# Tuning a nanobody against a DUF1934 protein

The starting design is a 114-residue nanobody (VHH) with no reliably predicted position on its target, a DUF1934 domain-containing protein from Eggerthia catenaformis. All structures and effects on binding described here are computed, not measured.

Target sequence (possibly one domain of the protein): MNKQIHYKAIFQNNQNQNKVEYCRIGNYEYQESLHHLSFDIEETPVHISYNEHQVKLVHGTSELNFKKDIEIANSYQTPYGNIEMISKIRNMKADDHKLHLIYDLYQDNHLITTVYLLVKFEDIHS

Starting nanobody: QVQLQESGGGLVQAGGSLRLSCAASGSRFSVTDAGWYRQAPGKQREFVAISTLIPIAFAGSVKGRFTISRDNAKNTVYLQMNSLEPEDTAVYYCNVELKRRGYWGQGTQVTVSA

Backbone model:
Amino acid sequence: MNKQIHYKAIFQNNQNQNKVEYCRIGNYEYQESLHHLSFDIEETPVHISYNEHQVKLVHGTSELNFKKDIEIANSYQTPYGNIEMISKIRNMKADDHKLHLIYDLYQDNHLITTVYLLVKFEDIHS
Amino acid sequence: QVQLQESGGGLVQAGGSLRLSCAASGSRFSVTDAGWYRQAPGKQREFVAISTLIPIAFAGSVKGRFTISRDNAKNTVYLQMNSLEPEDTAVYYCNVELKRRGYWGQGTQVTVSA
């Protein structure tokens, strides 16, 4: 089902912030007890799967996984090898209209970044 | 044609700071992924920092000293390097993704003297 998707992320590392914001038409499905969002940013596919307990974020061929109350080990692919990261949900609110995820990424037991992600989606007027 | 312009390298004393810039031009598409890599003499190119739509990450040797930022309106990615050490001496390369294609800069020299 096509939806208008608003994607906003704020990346906090040390004393710097990086912000991205996109509005795109994408696809929404509820399947296997997960909300699935699919859209493109600059022709790069993005897929987000979530429920009240877990999130998977996919950008191109690389992914990060998150589970509530658990640290997850991730191997994020780059052209020069994999970056090993631990993901931890700081806070999450999720339903059939939005995902609001605050998560931490650690490398070698050090907090590298906190990300404030808000994804909202709504029906297309037609 | 996409072109990358790296700038901000130079000579600096240990403990100093430099800010590298990587500006992409010649495309209507925004940078989605960007990274900084470096190559010291006689060594292989190594990862320094990456900024994507999903994670930001750093090499262990630069954590807490380097930060990465971006200005999507200018298609420019920055690497702020603080508390520089002689071991940070290298040619620094940016790598960006535009419209699912990767592009490499030609490199900028950073030299940190004792």
């Amino acid at each position: 089902m096509n939806k208008q998707i608003h994607y906003k992320a704020i990346f906090q590392n040390n004393q710097n912030q990086n912000k991205v914001e996109y509005c795109r038409i994408g696809n929404y499905e509820y399947q296997e007890s997960l909300h699935h969002l699919s859209f493109d940013i600059e022709e790069t596919p993005v897929h987000i799967s979530y429920n009240e307990h877990q999130v998977k974020l996919v950008h191109g061929t690389s992914e990060l996984n998150f589970k509530k109350d658990i640290e997850i080990a991730n191997s994020y692919q780059t052209p020069y090898g994999n970056i090993e990261m631990i993901s931890k949900i700081r806070n999450m609110k999720a339903d059939d209209h939005k995902l609001h995820l605050i998560y931490d990424l650690y490398q070698d037991n050090h907090l590298i970044t906190t990300v404030y992600l808000l994804v909202k989606f709504e029906d297309i007027h037609s | 044609q996409v072109q990358l312009q790296e700038s901000g390298g130079g000579l600096v004393q240990a403990g100093g700071s430099l800010r590298l810039s990587c500006a992409a031009s010649g495309s209507r598409f925004s940078v989605t992924d960007a990274g900084w890599y470096r190559q010291a003499p006689g060594k292989q190119r190594e990862f320094v920092a990456i900024s994507t739509l999903i994670p930001i990450a750093f090499a262990g040797s630069v954590k807490g000293r380097f930060t990465i930022s971006r200005d999507n309106a200018k298609n420019t990615v920055y690497l702020q390097m603080n508390s520089l050490e002689p071991e940070d001496t290298a040619v620094y390369y940016c790598n960006v993704e535009l419209k699912r294609r990767g592009y490499w800069g030609q490199g900028t020299q950073v030299t940190v003297s004792a």

Residues are numbered sequentially along each chain, without an antibody numbering scheme. Each round mutates the parent, meaning the best design so far, and is judged against it.

## The binder's three CDR loops

Round 1 makes p.Lys99Val in CDR3, and the variant is predicted to bind about as well as the parent. A long, positive side chain becomes short and hydrophobic, but neither design settles into a dependable pose. The mutation is not kept.

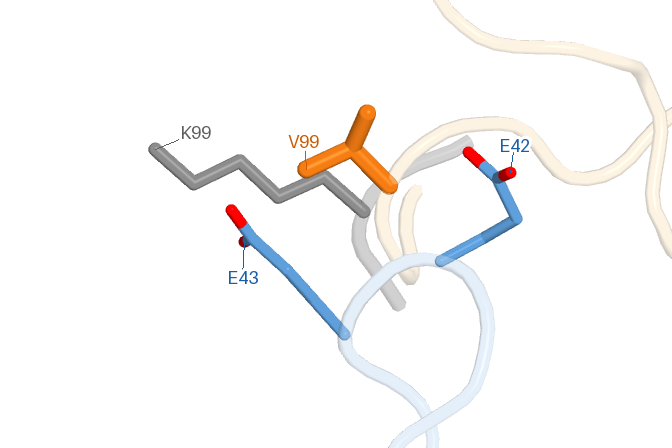
Close-up of p.Lys99Val with target Glu42 and Glu43, showing the old side chain in gray, the new one in orange and target residues in blue. The close-ups each come from a single predicted structure, whose polar contacts are dashed; the discussion ignores those that don't recur across predictions.

Under round 2's CDR2 mutations, p.Ile50Asn and p.Leu53Asn, interaction with the target is predicted to be disfavoured. Two hydrophobic side chains become polar amides. Losing nonpolar surface may matter, but there are no trustworthy contacts to confirm it, and both mutations are dropped.

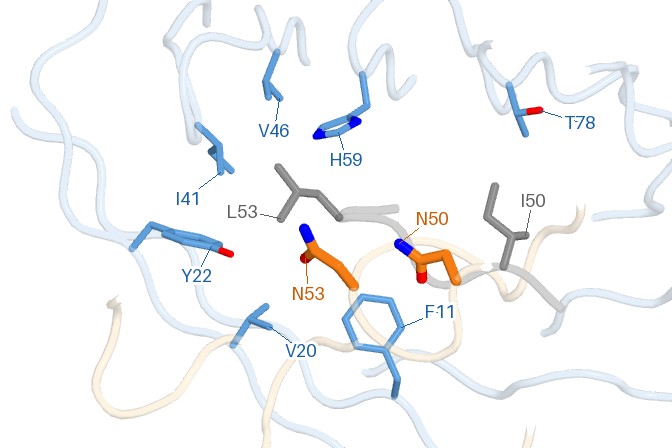
Close-up of p.Ile50Asn and p.Leu53Asn with target residues including Tyr22, Ile41, His59 and Thr78.

Round 3 pairs p.Ile50Glu in CDR2 with p.Arg100Val in CDR3, a predicted regression from the parent. Adding an acid and removing a base makes the binder more negative. With the pose still uncertain, the cause is unclear, and the parent stays.

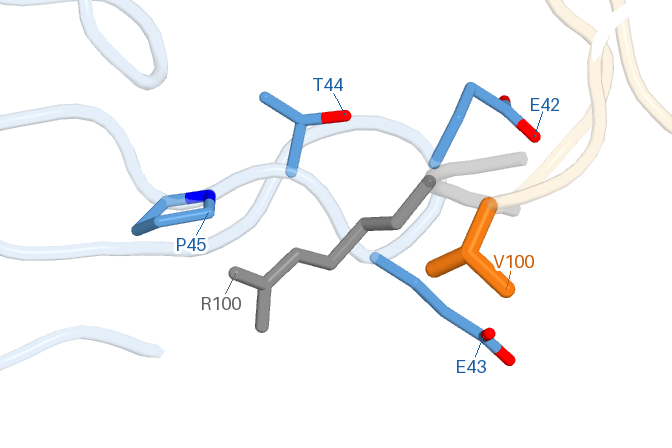
Close-up of p.Arg100Val with target Glu42, Glu43, Thr44 and Pro45.

In round 4, p.Phe29Ser in CDR1 has no expected effect on affinity. Trading an aromatic ring for a small hydroxyl side chain leaves the placement unresolved, so it is not adopted.

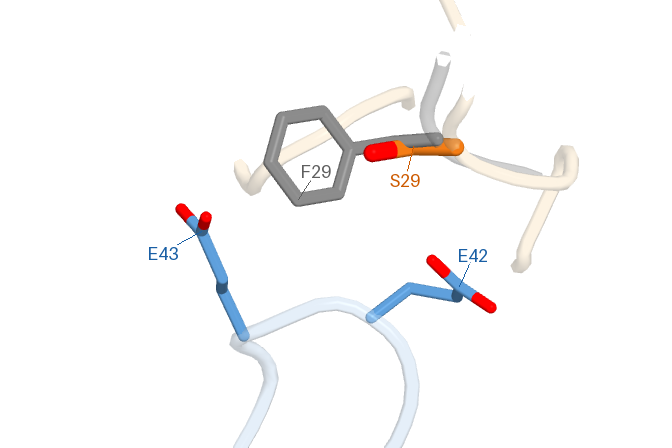
Close-up of p.Phe29Ser with target Glu42 and Glu43.

Round 5 combines p.Asp33Phe in CDR1 with p.Lys99Thr in CDR3, and predicted binding goes down. Two charges disappear and a bulky ring arrives, but again no reliable pose explains the result. The starting design remains the parent.

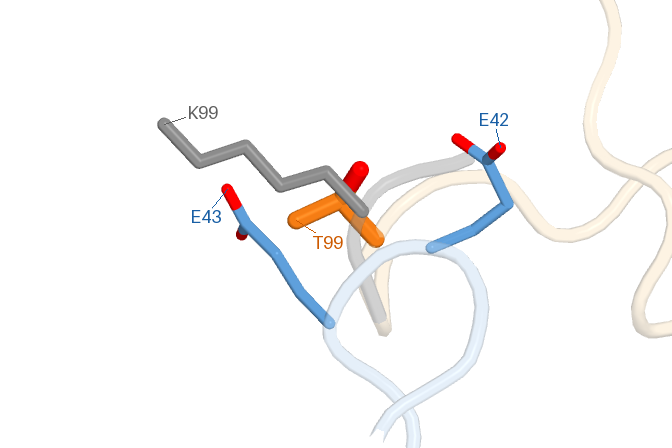
Close-up of p.Lys99Thr with target Glu42 and Glu43.

## CDR2 positions 54 and 55, and CDR3 position 99

Round 6 makes p.Ile54Phe in CDR2, and the variant is predicted to bind far more avidly than the parent. With Ile54 the binder has no settled placement. With Phe54 it docks, and the new residue lies against target Tyr7, Leu57, Val58, His59 and Tyr76, with a backbone hydrogen bond to target Tyr103.

All these partners lie in strands, and most are aromatic or aliphatic. A broad, flat ring probably fills the space among them better than branched isoleucine does. Because the mutation comes alone, it earns the credit, and this variant becomes the parent.

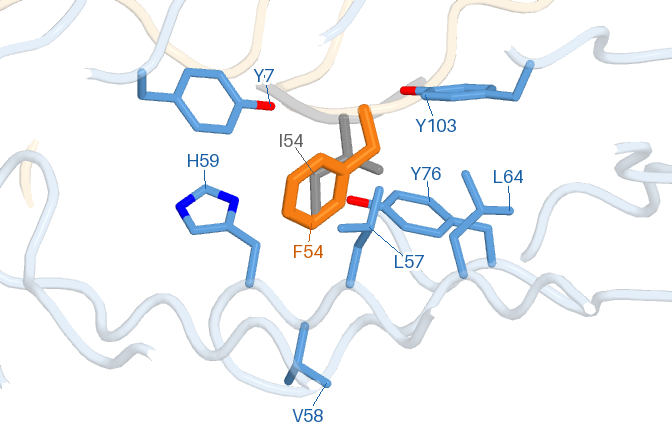
Close-up of p.Ile54Phe with target residues including Tyr7, Leu57, His59, Tyr76 and Tyr103.

With round 7's p.Pro55Arg in CDR2 and p.Lys99Gly in CDR3, the interaction is predicted to be favoured. Pro55 rests on target Tyr76 and Met85. The longer Arg55 keeps both, reaches target Leu64, and hydrogen bonds to target Ser62 and the backbone of target Glu63. Gly99 gives up the lysine's salt bridge with target Glu43 and makes a backbone hydrogen bond to target Thr44.

The surroundings adjust too. Binder Arg28 takes over the salt bridge, binder Phe29 meets the same glutamate, and framework Tyr37 reaches target Pro79. Binder Ile50, Leu53 and Phe54 lose touch with target Thr78, Tyr22 and Tyr76, respectively. The gain belongs to the pair, and both mutations carry forward.

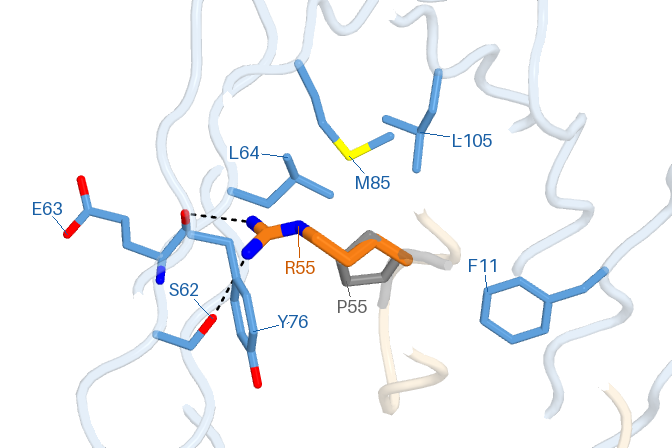
Close-up of p.Pro55Arg with target residues including Ser62, Glu63, Leu64, Tyr76 and Met85.

## Positions 53 and 56, with the neighbouring loops

Round 8 brings p.Ser30Val in CDR1 and p.Leu53Tyr in CDR2, a large predicted regression. Val30 keeps the serine's packing and backbone hydrogen bond with target Glu42. Tyr53 keeps the leucine's contacts with target Ile41 and His59, adding target Tyr22 and a backbone hydrogen bond to target Tyr7. Binder Asp33 gains a hydrogen bond to target His59, while binder Arg100 loses its bond to the backbone of target Glu43.

These contacts do not explain so large a drop. The ring may crowd its site, though Val30 could also contribute. Neither mutation is kept.

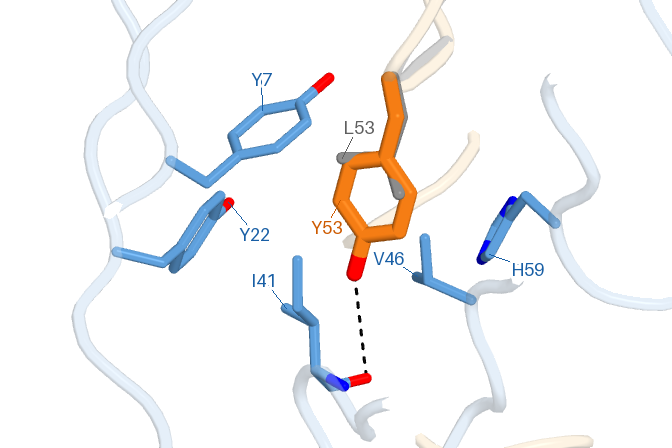
Close-up of p.Leu53Tyr with target Tyr7, Tyr22, Ile41, Val46 and His59.

In round 9, the expected effect of p.Ile56Ser in CDR2 with p.Gly99Gln in CDR3 is strongly detrimental. Ile56 sits against target Phe11, whereas the small, polar serine only grazes that ring and nearby residues such as Ile112. Gln99 replaces the glycine's backbone bond to target Thr44 with a hydrogen bond to target Glu43, and binder Arg100 again loses its bond. Weaker hydrophobic packing is a plausible cause, as is losing glycine's flexibility. The parent stays.

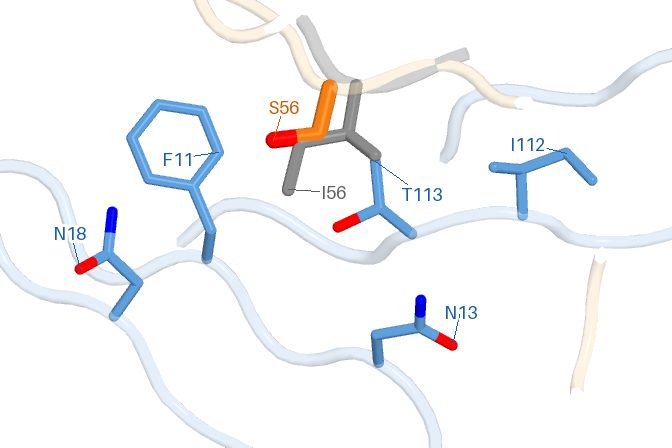
Close-up of p.Ile56Ser with target residues including Phe11, Ile112 and Thr113.

Round 10 makes p.Leu53Trp alone, and predicted binding falls sharply. The tryptophan touches target Tyr7, Val20 and Tyr22 as well as the leucine's partners, Ile41 and His59, while binder Arg100 loses its hydrogen bond. More contact does not guarantee a better fit. Together with round 8, this suggests that position 53 accommodates large rings poorly, and leucine remains.

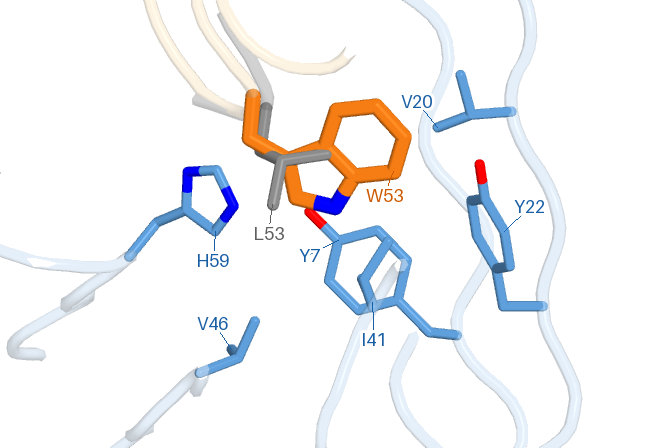
Close-up of p.Leu53Trp with target residues including Tyr7, Val20, Tyr22, Ile41 and His59.

Round 11's variant, p.Asp33Glu in CDR1 with p.Ile56Leu in CDR2, is predicted to bind about as well as the parent. Asp33 only brushes target His59 and Tyr76, while the longer glutamate packs against His59 and hydrogen bonds to it. Leu56 preserves the contact with target Phe11 and adds Thr113, but binder Ile50 leaves target Ile83. Position 56 appears to tolerate another aliphatic residue of the same size. Without a net gain, the parent is unchanged.

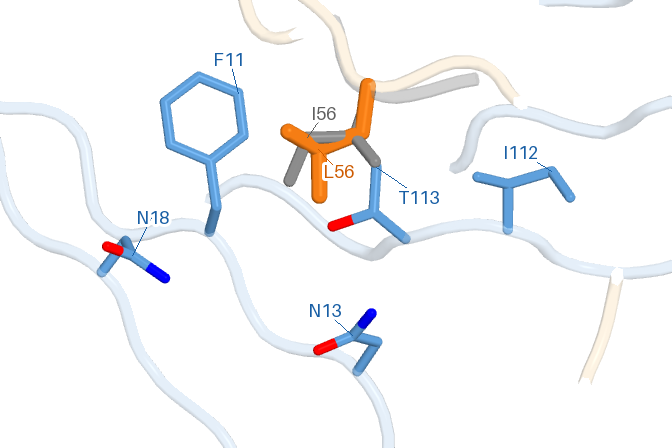
Close-up of p.Ile56Leu with target residues including Phe11, Ile112 and Thr113.

## The target's Gln107 to Ile112 stretch and Glu42–Glu43 loop

Under round 12's p.Ser30Tyr in CDR1 and p.Phe58Asp in CDR2, the interaction is predicted to be disfavoured. Tyr30 engages target Glu42 just as serine does. Asp58 retains the backbone hydrogen bond to target Gln107 but loses the phenylalanine's packing on target Ile112.

The binder's framework Lys63 also loses its salt bridge with target Asp108, its bond to the Gln107 backbone and its contact with Ile112. An acid probably suits this patch poorly, since it offers little nonpolar surface and may repel Asp108. The two mutations are not separated, and both are discarded.

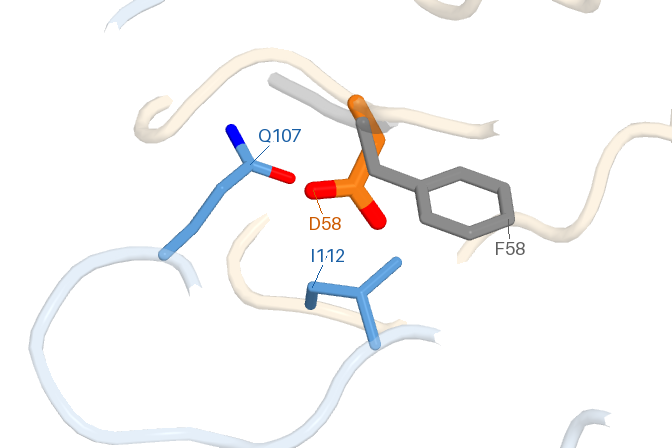
Close-up of p.Phe58Asp with target Gln107 and Ile112.

Round 13 makes p.Phe29Tyr in CDR1, with no predicted change from the parent. Both rings lie against target Glu42 and Glu43, and tyrosine adds a hydrogen bond to Glu43. A bond to a charged loop residue may simply replace one made with water. Phe29 stays.

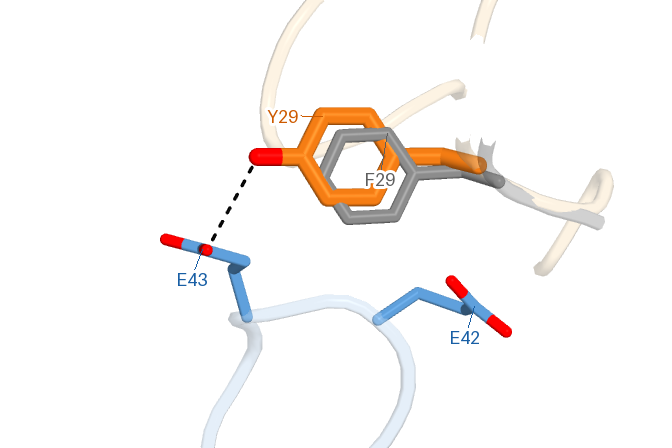
Close-up of p.Phe29Tyr with target Glu42 and Glu43.

## CDR2 across the target's strands

In round 14, p.Arg55Met has no expected effect on affinity. Methionine loses the arginine's hydrogen bonds to target Ser62 and Glu63 but still packs against target Leu64, Tyr76 and Met85. Binder Ile56 shifts from target Phe11 to Ile112 and Thr113. The inference is that a long, flexible side chain serves here with or without a charged tip. Arg55 is retained.

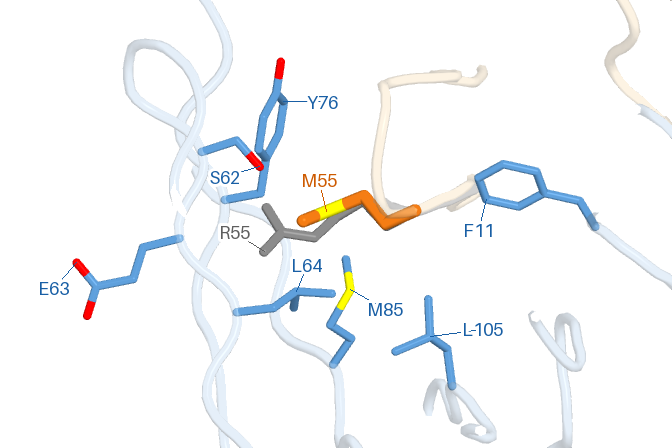
Close-up of p.Arg55Met with target residues including Ser62, Glu63, Leu64, Tyr76 and Met85.

Round 15 combines p.Thr52Val and p.Phe58Tyr, and predicted binding stays put. Valine resembles threonine in shape and likewise rests on target Tyr76. Tyr58 preserves the packing on target Ile112 and the backbone bond to target Gln107. Binder Arg100 loses its hydrogen bond with no apparent penalty, so that loss alone is unlikely to explain the drops in rounds 8 to 10. Neither mutation is adopted.

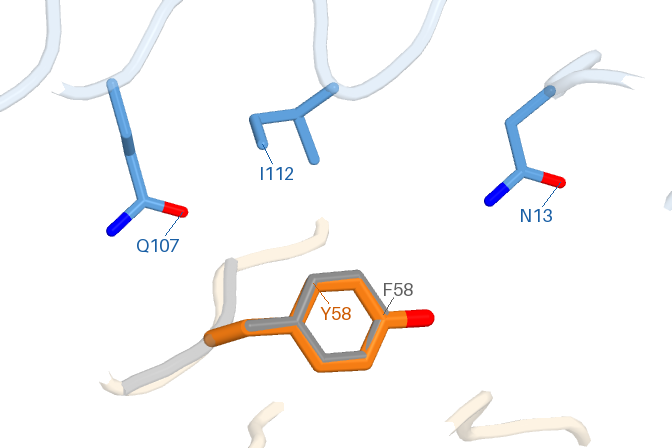
Close-up of p.Phe58Tyr with target Asn13, Gln107 and Ile112.

Round 16's variant, p.Leu53Ile with p.Ala57Gly, is predicted to bind more avidly than the parent. Ile53 keeps target His59, trades Ile41 for Tyr7 and Tyr22, and makes a backbone hydrogen bond to Tyr7. Gly57 gives up the alanine's packing on target Ile83 and Met85, only skimming Met85, Gln107 and Ile112. Binder Phe54 leaves target Tyr7 and gains Ser62 and Leu64, binder Asp33 hydrogen bonds to target Tyr76, and binder Arg55 leaves target Met85.

Tyr53 also makes the Tyr7 bond in round 8, so that bond is no guarantee of a gain. A compact branch at 53 and flexibility at 57 may together let the loop seat better. Both mutations enter the parent.

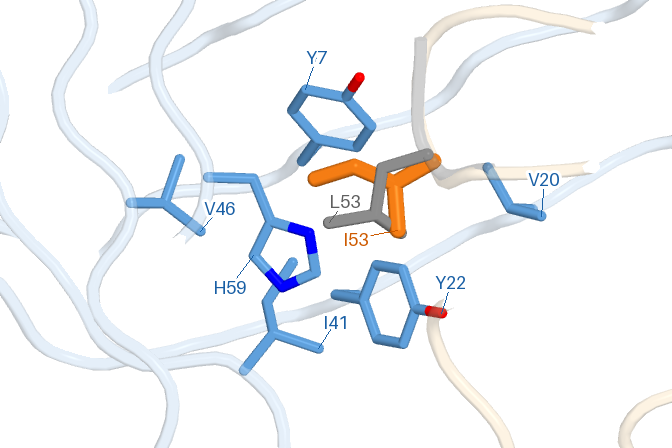
Close-up of p.Leu53Ile with target residues including Tyr7, Tyr22, Ile41 and His59.

With round 17's p.Phe54Ile in CDR2 and p.Arg100Leu in CDR3, the interaction is predicted to be strongly disfavoured. In the parent, Phe54 packs against target Leu57, Val58, His59, Ser62 and Leu64 and bonds through its backbone to Tyr103, while Arg100 bonds to the target's Glu43 backbone. The variant has no dependable pose at all. Round 6 points to the lost ring as the likely cause, although Leu100 may contribute. Both are rejected.

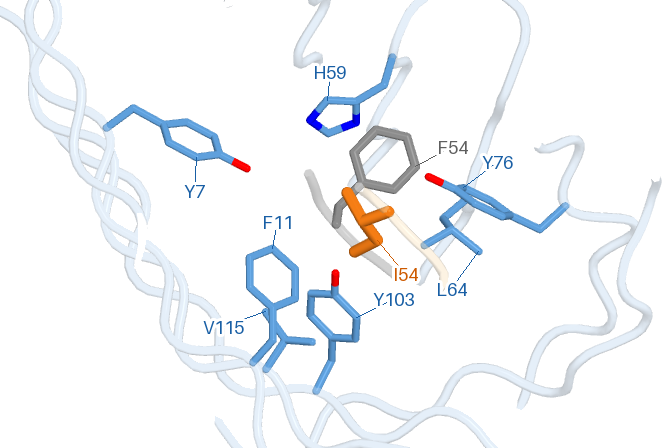
Close-up of p.Phe54Ile with target residues including Tyr7, His59, Leu64, Tyr76 and Tyr103.

## What the target wants from a binder

The best design comes from round 16 and carries p.Leu53Ile, p.Ile54Phe, p.Pro55Arg, p.Ala57Gly and p.Lys99Gly. It is confidently placed and predicted to bind far better than the starting nanobody.

Final nanobody: QVQLQESGGGLVQAGGSLRLSCAASGSRFSVTDAGWYRQAPGKQREFVAISTIFRIGFAGSVKGRFTISRDNAKNTVYLQMNSLEPEDTAVYYCNVELGRRGYWGQGTQVTVSA

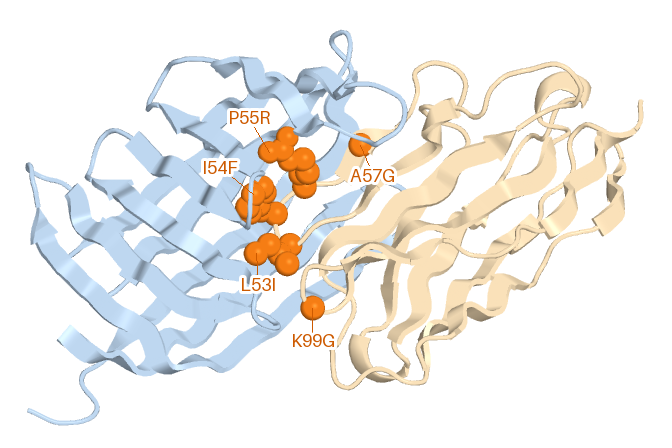
The whole final complex, with the target in pale blue, the binder in pale orange and side chains that differ from the start as orange spheres.

The predictions favour a largely hydrophobic CDR2 laid against the target's strands, with Phe54 as the best-supported anchor. They favour a compact aliphatic residue at binder position 53, arginine or methionine at 55, isoleucine or leucine at 56, and an aromatic ring at 58 against target Ile112. Glycines at 57 and 99 belong to improved designs, though neither is tested alone.

Around this core, binder Arg28 and Lys63 pair with target Glu43 and Asp108, and Phe29 rests on the target's Glu42–Glu43 loop. Framework Tyr37, Arg45, Phe47 and Trp104 cover the target's Thr78 to Tyr80 loop. Most of these supporting contacts are untested by mutation.

The predictions argue against large rings at 53 and against giving up the ring at 54. More tentatively, since the evidence comes from paired mutations, they argue against polar residues at 50, serine at 56 and an acid at 58. Extra hydrogen bonds from positions 29 and 33 bring no evident gain on their own, so the models favour a hydrophobic fit of the right size and shape over simply adding contacts.